# Tuning a minibinder against a MarR family regulator

The starting design is a helical minibinder of 75 residues, set against a MarR family transcriptional regulator from Terriglobia.

Target sequence: MITTGRKPLSAVEYQELAEFRYQIRRFLQFSEAIAKAEGLEPQHHQALLALKGLPYGLEPTIGAVAERLFLRHQSAVGLVDRMERGGLVQRVAAKADGRQVLVKLTPHGEEVLAHLSLTHREELEETAPQLSKALRAIIRRSAQGGLA

Starting binder: SEIKDLVVLLFKYILPDDDLTEEELRKLLDSGGYSEVLYRFTEKAIELYEKGIQKDLVRIIYQFFYFAYYILVNE

Predicted structure:
Amino acid sequence: MITTGRKPLSAVEYQELAEFRYQIRRFLQFSEAIAKAEGLEPQHHQALLALKGLPYGLEPTIGAVAERLFLRHQSAVGLVDRMERGGLVQRVAAKADGRQVLVKLTPHGEEVLAHLSLTHREELEETAPQLSKALRAIIRRSAQGGLA
Amino acid sequence: SEIKDLVVLLFKYILPDDDLTEEELRKLLDSGGYSEVLYRFTEKAIELYEKGIQKDLVRIIYQFFYFAYYILVNE
């Protein structure tokens, strides 16, 4: 639970936080099931998302993968190795620094990510109103002086 | 959109003290400022994770935020 201040939470506040967490957990379970049903390990899906959605100005290095997936560096190396063997990504030399290695999605990796993204969009659009309602309630109660 | 509303609310939940108001955040997203939004969110998520503040919760919220963000960007 993200810290909400010193004040004990009311029963309603606990219910709102529980609903928020439940809806997120439910969506993530759906995401894992879909990835697995299509033969993709969930962690590989997460790495594709991280690489594709890097903020402008950040380079897709193994360090960036490690940071965005909350992995130790060597774990990110192993992950990228497996994904490269599976044809999802490839290592390329950085333009400005030949010693720096970038991780790029292959055309196959792009296709897999795009396909999964359509299914995830449909599910998220169905669940978003419930999540937004829960989040709005949580945020408003924090602002009303009950530091939730 | 529903997904944009969700991204805004997730941002305000994780960064309640950020200087962008909900209104300014929507305006930023409407003008294509997606990278700025993701950058700020990610830096905060990493900060919370490294400080050990509810690491498991931060991880799942960040994963979820990234799905919503990516879908929004590719709308």

The binder's helix 1 lies along the target's C-terminal helical stretch, while helix 3 reaches the loops bearing target Pro55 and Phe70. Helix 4 presents aromatic side chains to a largely nonpolar surface that includes target Ile24, Phe27 and Leu49. All structures and outcomes here are model predictions, untested by experiment.

Each mutant is built from, and compared with, the best design so far, called the template. Substitutions are always in the binder.

## 1. Positions 71 and 75

Arginine in place of Ile71, with tryptophan in place of Glu75, sharply lowers predicted affinity. Ile71 rests against target His120, Arg121 and Leu124. Arginine loses the histidine and, despite pairing with target Glu125, brings a positive charge close to target Arg121. Tryptophan removes the salt bridge to that same arginine and finds no lasting partner. Either substitution could be responsible.

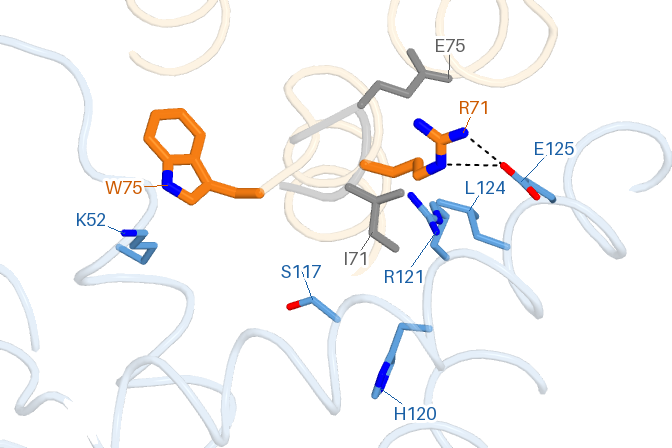
Arginine in place of Ile71 and tryptophan in place of Glu75 near target His120, Arg121 and Glu125, with old side chains gray, new ones orange and target residues blue. In every panel, a dashed line is a polar contact in that particular model; the text follows the consensus of the predictions, so the two can differ.

## 2. Positions 39 and 63

With phenylalanine in place of Tyr39 and glutamate in place of Gln63, the interface is expected to weaken. Phenylalanine only grazes target Pro55, where tyrosine sits snugly. Glutamate gives up the hydrogen bond to target Gln46 and lies against target Leu28, probably a poor neighbor for a charge.

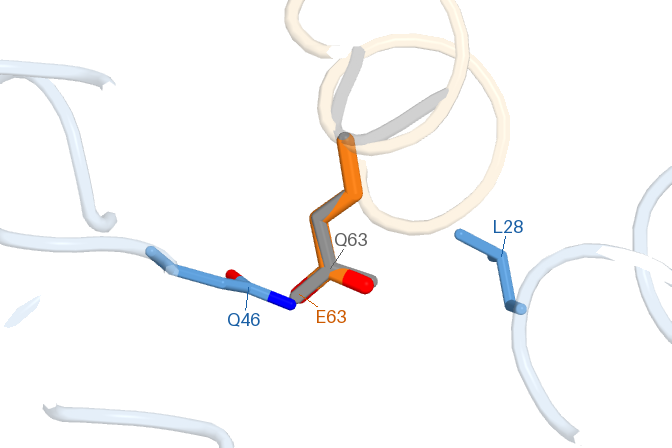
Glutamate in place of Gln63, with target Leu28 and Gln46.

## 3. Position 42

Given serine in place of Thr42, the binder is predicted to bind better. Serine keeps the hydrogen bond to target Arg68 without packing against it, and binder Tyr62 gains its own hydrogen bond to that arginine. Removing a methyl group may let the arginine settle between the hydroxyls. This mutant becomes the template.

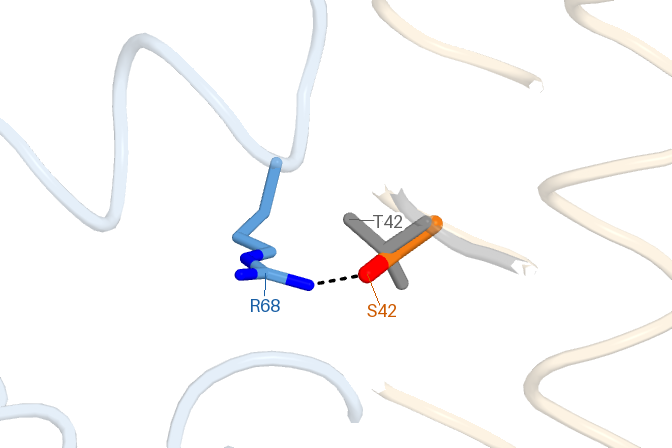
Serine in place of Thr42, with target Arg68.

## 4. Positions 39 and 68

Introducing methionine in place of Tyr39 and proline in place of Ala68 increases computed affinity. Flexible methionine holds target Pro55 and also reaches target Leu58. Proline closes in on target Leu124, although binder Ile71 loses contact there. Proline usually strains a helix, so the new nonpolar packing may outweigh a cost, but neither substitution can be credited alone. Both join Ser42 in the template.

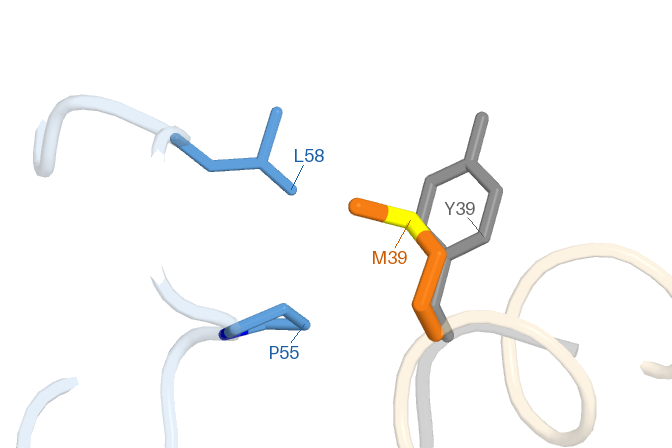
Methionine in place of Tyr39, with target Pro55 and Leu58.

## 5. Positions 46 and 60

Phenylalanine in place of Ile46, with threonine in place of Ile60, keeps predicted affinity about the same. The ring adds target Arg68 to its neighbors, while threonine largely withdraws from target Ile24 and Arg25. The effects may cancel, or both may be small. The template stands.

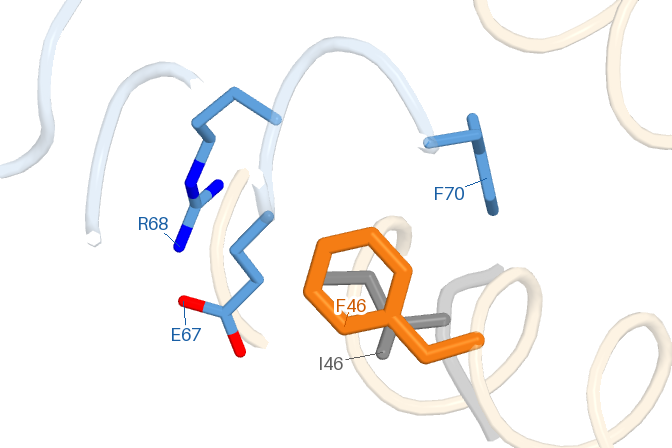
Phenylalanine in place of Ile46, with target Glu67, Arg68 and Phe70.

## 6. Position 67

With alanine in place of Phe67, the modelled interface becomes weaker. The ring fills a pocket lined by target Phe27, Leu28, Ser31, His45, Leu49 and His120, of which alanine reaches only Phe27. Leaving that space empty probably explains the loss.

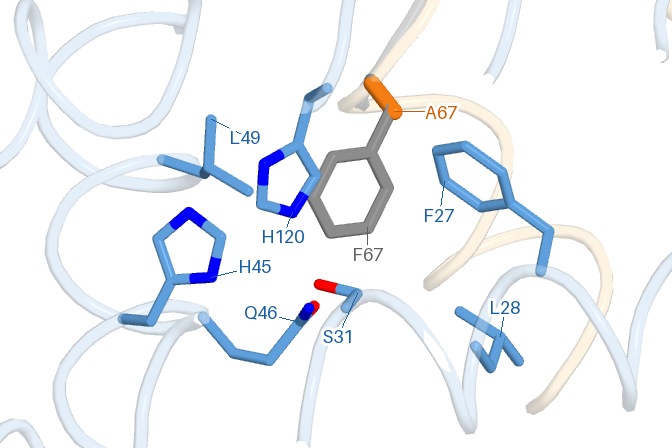
Alanine in place of Phe67, with target Phe27, His45, Leu49 and His120.

## 7. Positions 54 and 64

Given phenylalanine in place of Gln54 and leucine in place of Phe64, the binder is expected to bind far worse. In the template, Gln54 merely brushes target Arg21, whereas Phe64 nestles among target Ile24, Phe27, Leu124 and Leu131. Losing that ring is a plausible cause, but the mutant cannot be placed reliably, and either substitution may contribute.

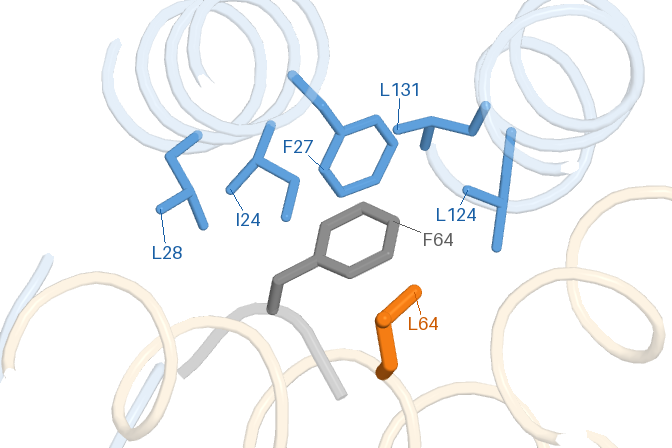
Leucine in place of Phe64, overlaid on the template's pose, with target Ile24, Phe27, Leu124 and Leu131.

## 8. Positions 10 and 16

Introducing asparagine in place of Leu10 and glutamate in place of Pro16 greatly decreases computed affinity and leaves the binding arrangement uncertain. Leu10 covers target Phe20 and Leu135, a greasy patch ill suited to an amide. Pro16 has no persistent target contact, though it might help shape its loop.

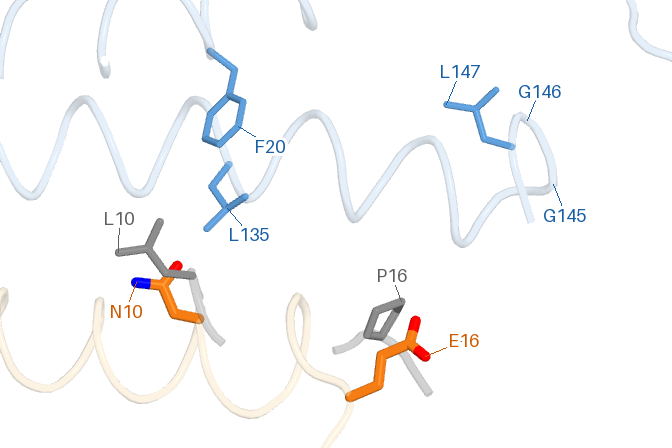
Asparagine in place of Leu10 and glutamate in place of Pro16, with target Phe20, Leu135 and Leu147.

## 9. Positions 35 and 70

Arginine in place of Ser35, with valine in place of Tyr70, lowers predicted affinity. Arginine forfeits serine's hydrogen bond to the backbone of target Tyr56. Valine retains target Leu49 but falls short of target Lys52, Leu113 and Ser117. A new salt bridge between binder Glu22 and target Arg136 apparently cannot compensate.

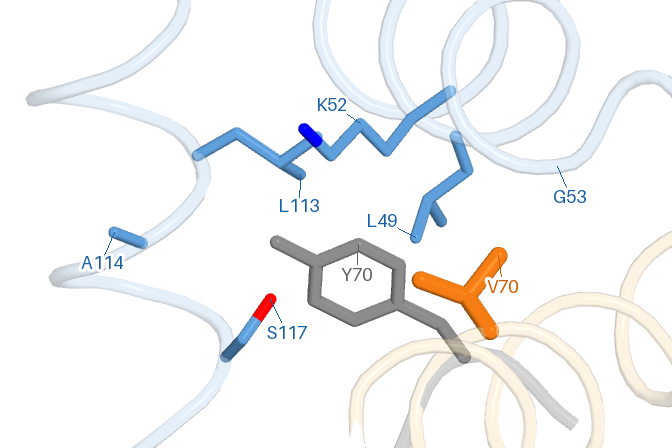
Valine in place of Tyr70, with target Leu49, Lys52, Leu113 and Ser117.

## 10. Position 66

With serine in place of Tyr66, the modelled interface is neither clearly stronger nor weaker. Serine keeps target Leu49 and loses target Ala50, while binder Gln63 picks up target Leu28. This ring seems dispensable, though the template retains it.

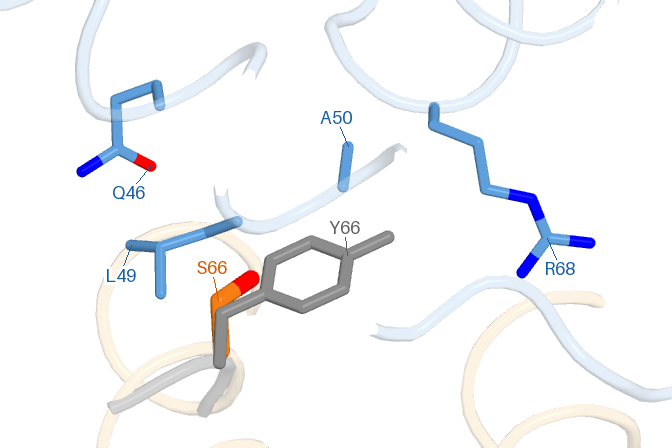
Serine in place of Tyr66, with target Leu49 and Ala50.

## 11. Positions 6 and 70

Given isoleucine in place of Leu6 and tryptophan in place of Tyr70, the binder is predicted to bind much as before. Isoleucine meets target Ala128 and Leu131 just as leucine does. Tryptophan keeps target Leu49 and Lys52 but loses Leu113 and Ser117. Both preserve side-chain character, which may be why they are tolerated. Neither is adopted.

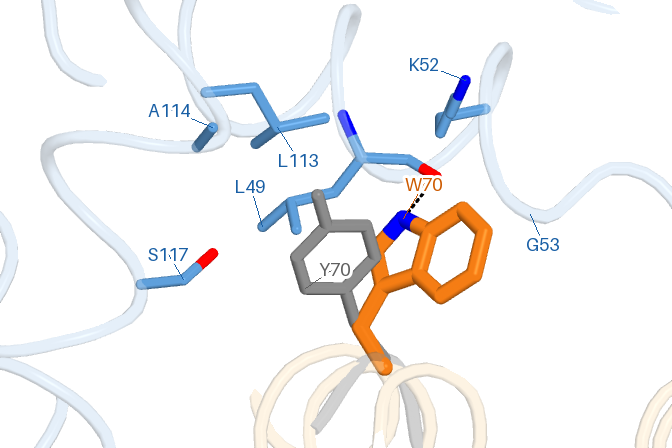
Tryptophan in place of Tyr70, with target Leu49, Lys52, Leu113 and Ser117.

## 12. Position 75

Introducing glutamine in place of Glu75 leaves computed affinity essentially unchanged. The neutral amide abandons the salt bridge to target Arg121, suggesting that this pairing at the binder's tip contributes little. The template keeps glutamate.

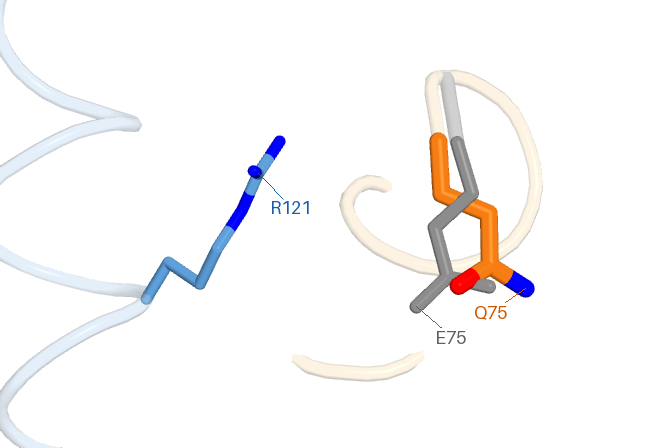
Glutamine in place of Glu75, with target Arg121.

## 13. Positions 58 and 75

Isoleucine in place of Val58, with asparagine in place of Glu75, holds predicted affinity roughly level. Position 58 has no regular target partner before or after, and the bridge to target Arg121 again disappears without evident cost. The template is unchanged.

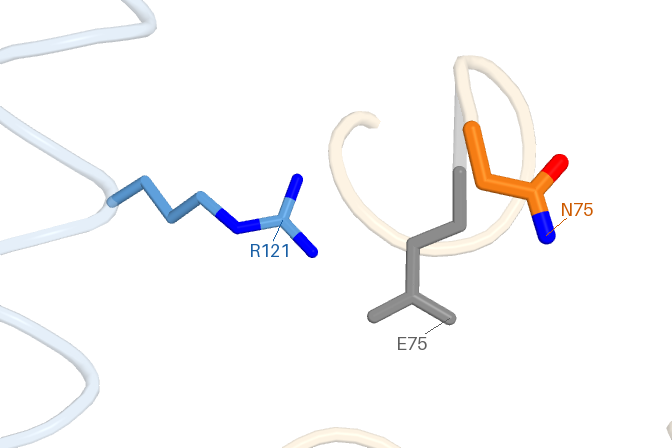
Asparagine in place of Glu75, with target Arg121.

## 14. Position 60

With valine in place of Ile60, the interface is expected to stay about as strong. The shorter side chain remains against target Arg25 but lets go of target Ile24, apparently a minor contact. Isoleucine stays in the template.

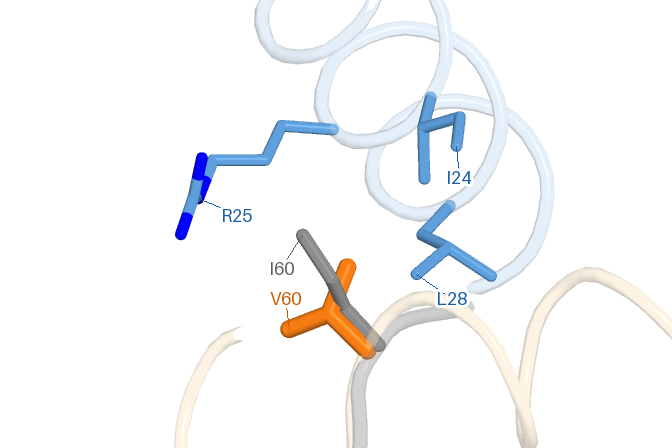
Valine in place of Ile60, with target Ile24, Arg25 and Leu28.

## 15. Positions 66 and 75

Given glycine in place of Tyr66 and leucine in place of Glu75, the binder is predicted to bind about equally well. Glycine scarcely reaches target Leu49, while leucine trades the salt bridge for packing against target Ser117, Leu118 and Arg121. Both positions again look permissive, and neither substitution is kept.

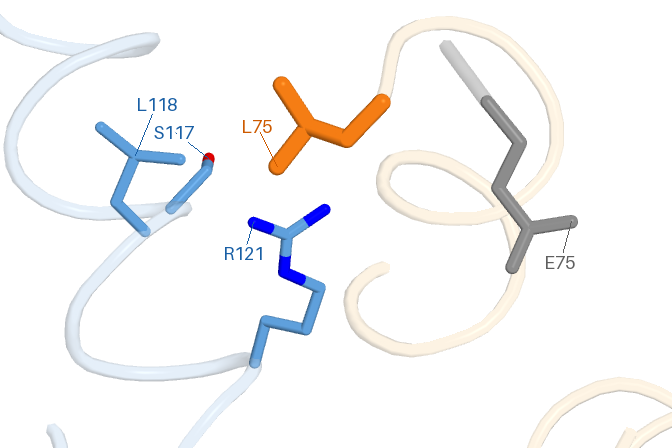
Leucine in place of Glu75, with target Ser117, Leu118 and Arg121.

## 16. Positions 9 and 57

Introducing lysine in place of Leu9 and isoleucine in place of Leu57 steeply decreases computed affinity. Leu9 lies against target Ser132, Leu135 and Arg136, and Leu57 against target Arg21. Lysine would bring positive charge near target Arg136, and isoleucine's branching could disturb helix 4. With no dependable placement for the mutant, both explanations are conjecture.

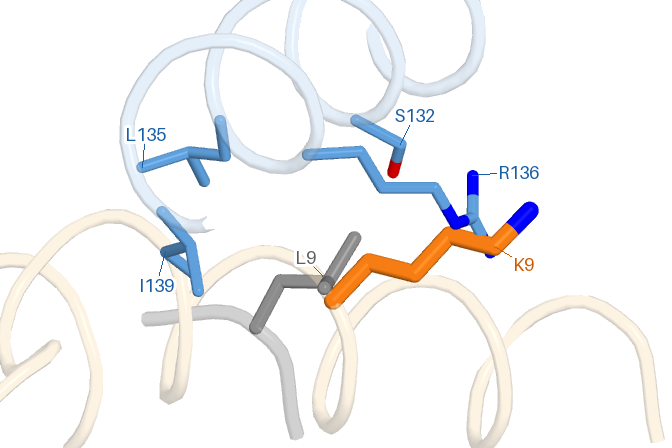
Lysine in place of Leu9, overlaid on the template's pose, with target Ser132, Leu135 and Arg136.

## What the target wants

The best design is mutant 4, with serine in place of Thr42, methionine in place of Tyr39 and proline in place of Ala68. It is predicted to bind far better than the starting design.

Final binder: SEIKDLVVLLFKYILPDDDLTEEELRKLLDSGGYSEVLMRFSEKAIELYEKGIQKDLVRIIYQFFYFPYYILVNE

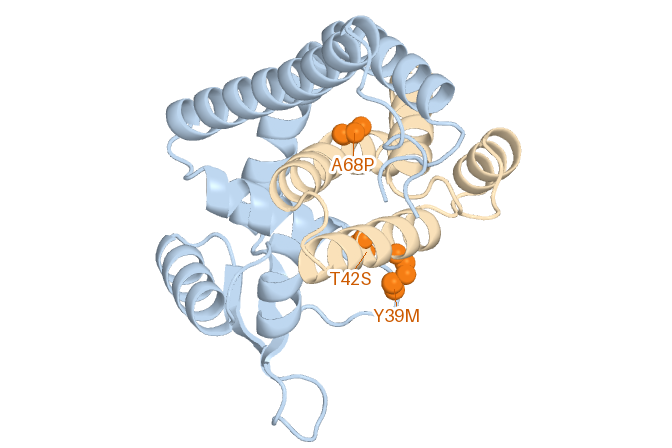
The final complex, with the target pale blue, the binder pale orange and the substituted side chains as orange spheres.

The predictions favor large nonpolar side chains at the heart of the interface. The clearest case is binder Phe67, in the pocket beside target Phe27. Paired substitutions suggest, less directly, keeping the binder's Phe64, Leu9 and Leu10, an aromatic ring at 70, and the hydrogen-bonding Ser35.

They also favor a small hydroxyl side chain at binder position 42, facing target Arg68, and the combination of Met39 against the target's Pro55 loop with Pro68 against target Leu124. Binder positions 60, 66 and 75 accept varied side chains without clear gain.

Avoid emptying the pocket around binder position 67. Be wary, too, of polar groups on the target's Phe20 and Leu135 patch, and of positive charges beside target Arg121 or Arg136: each appears in a double mutant predicted to bind far worse.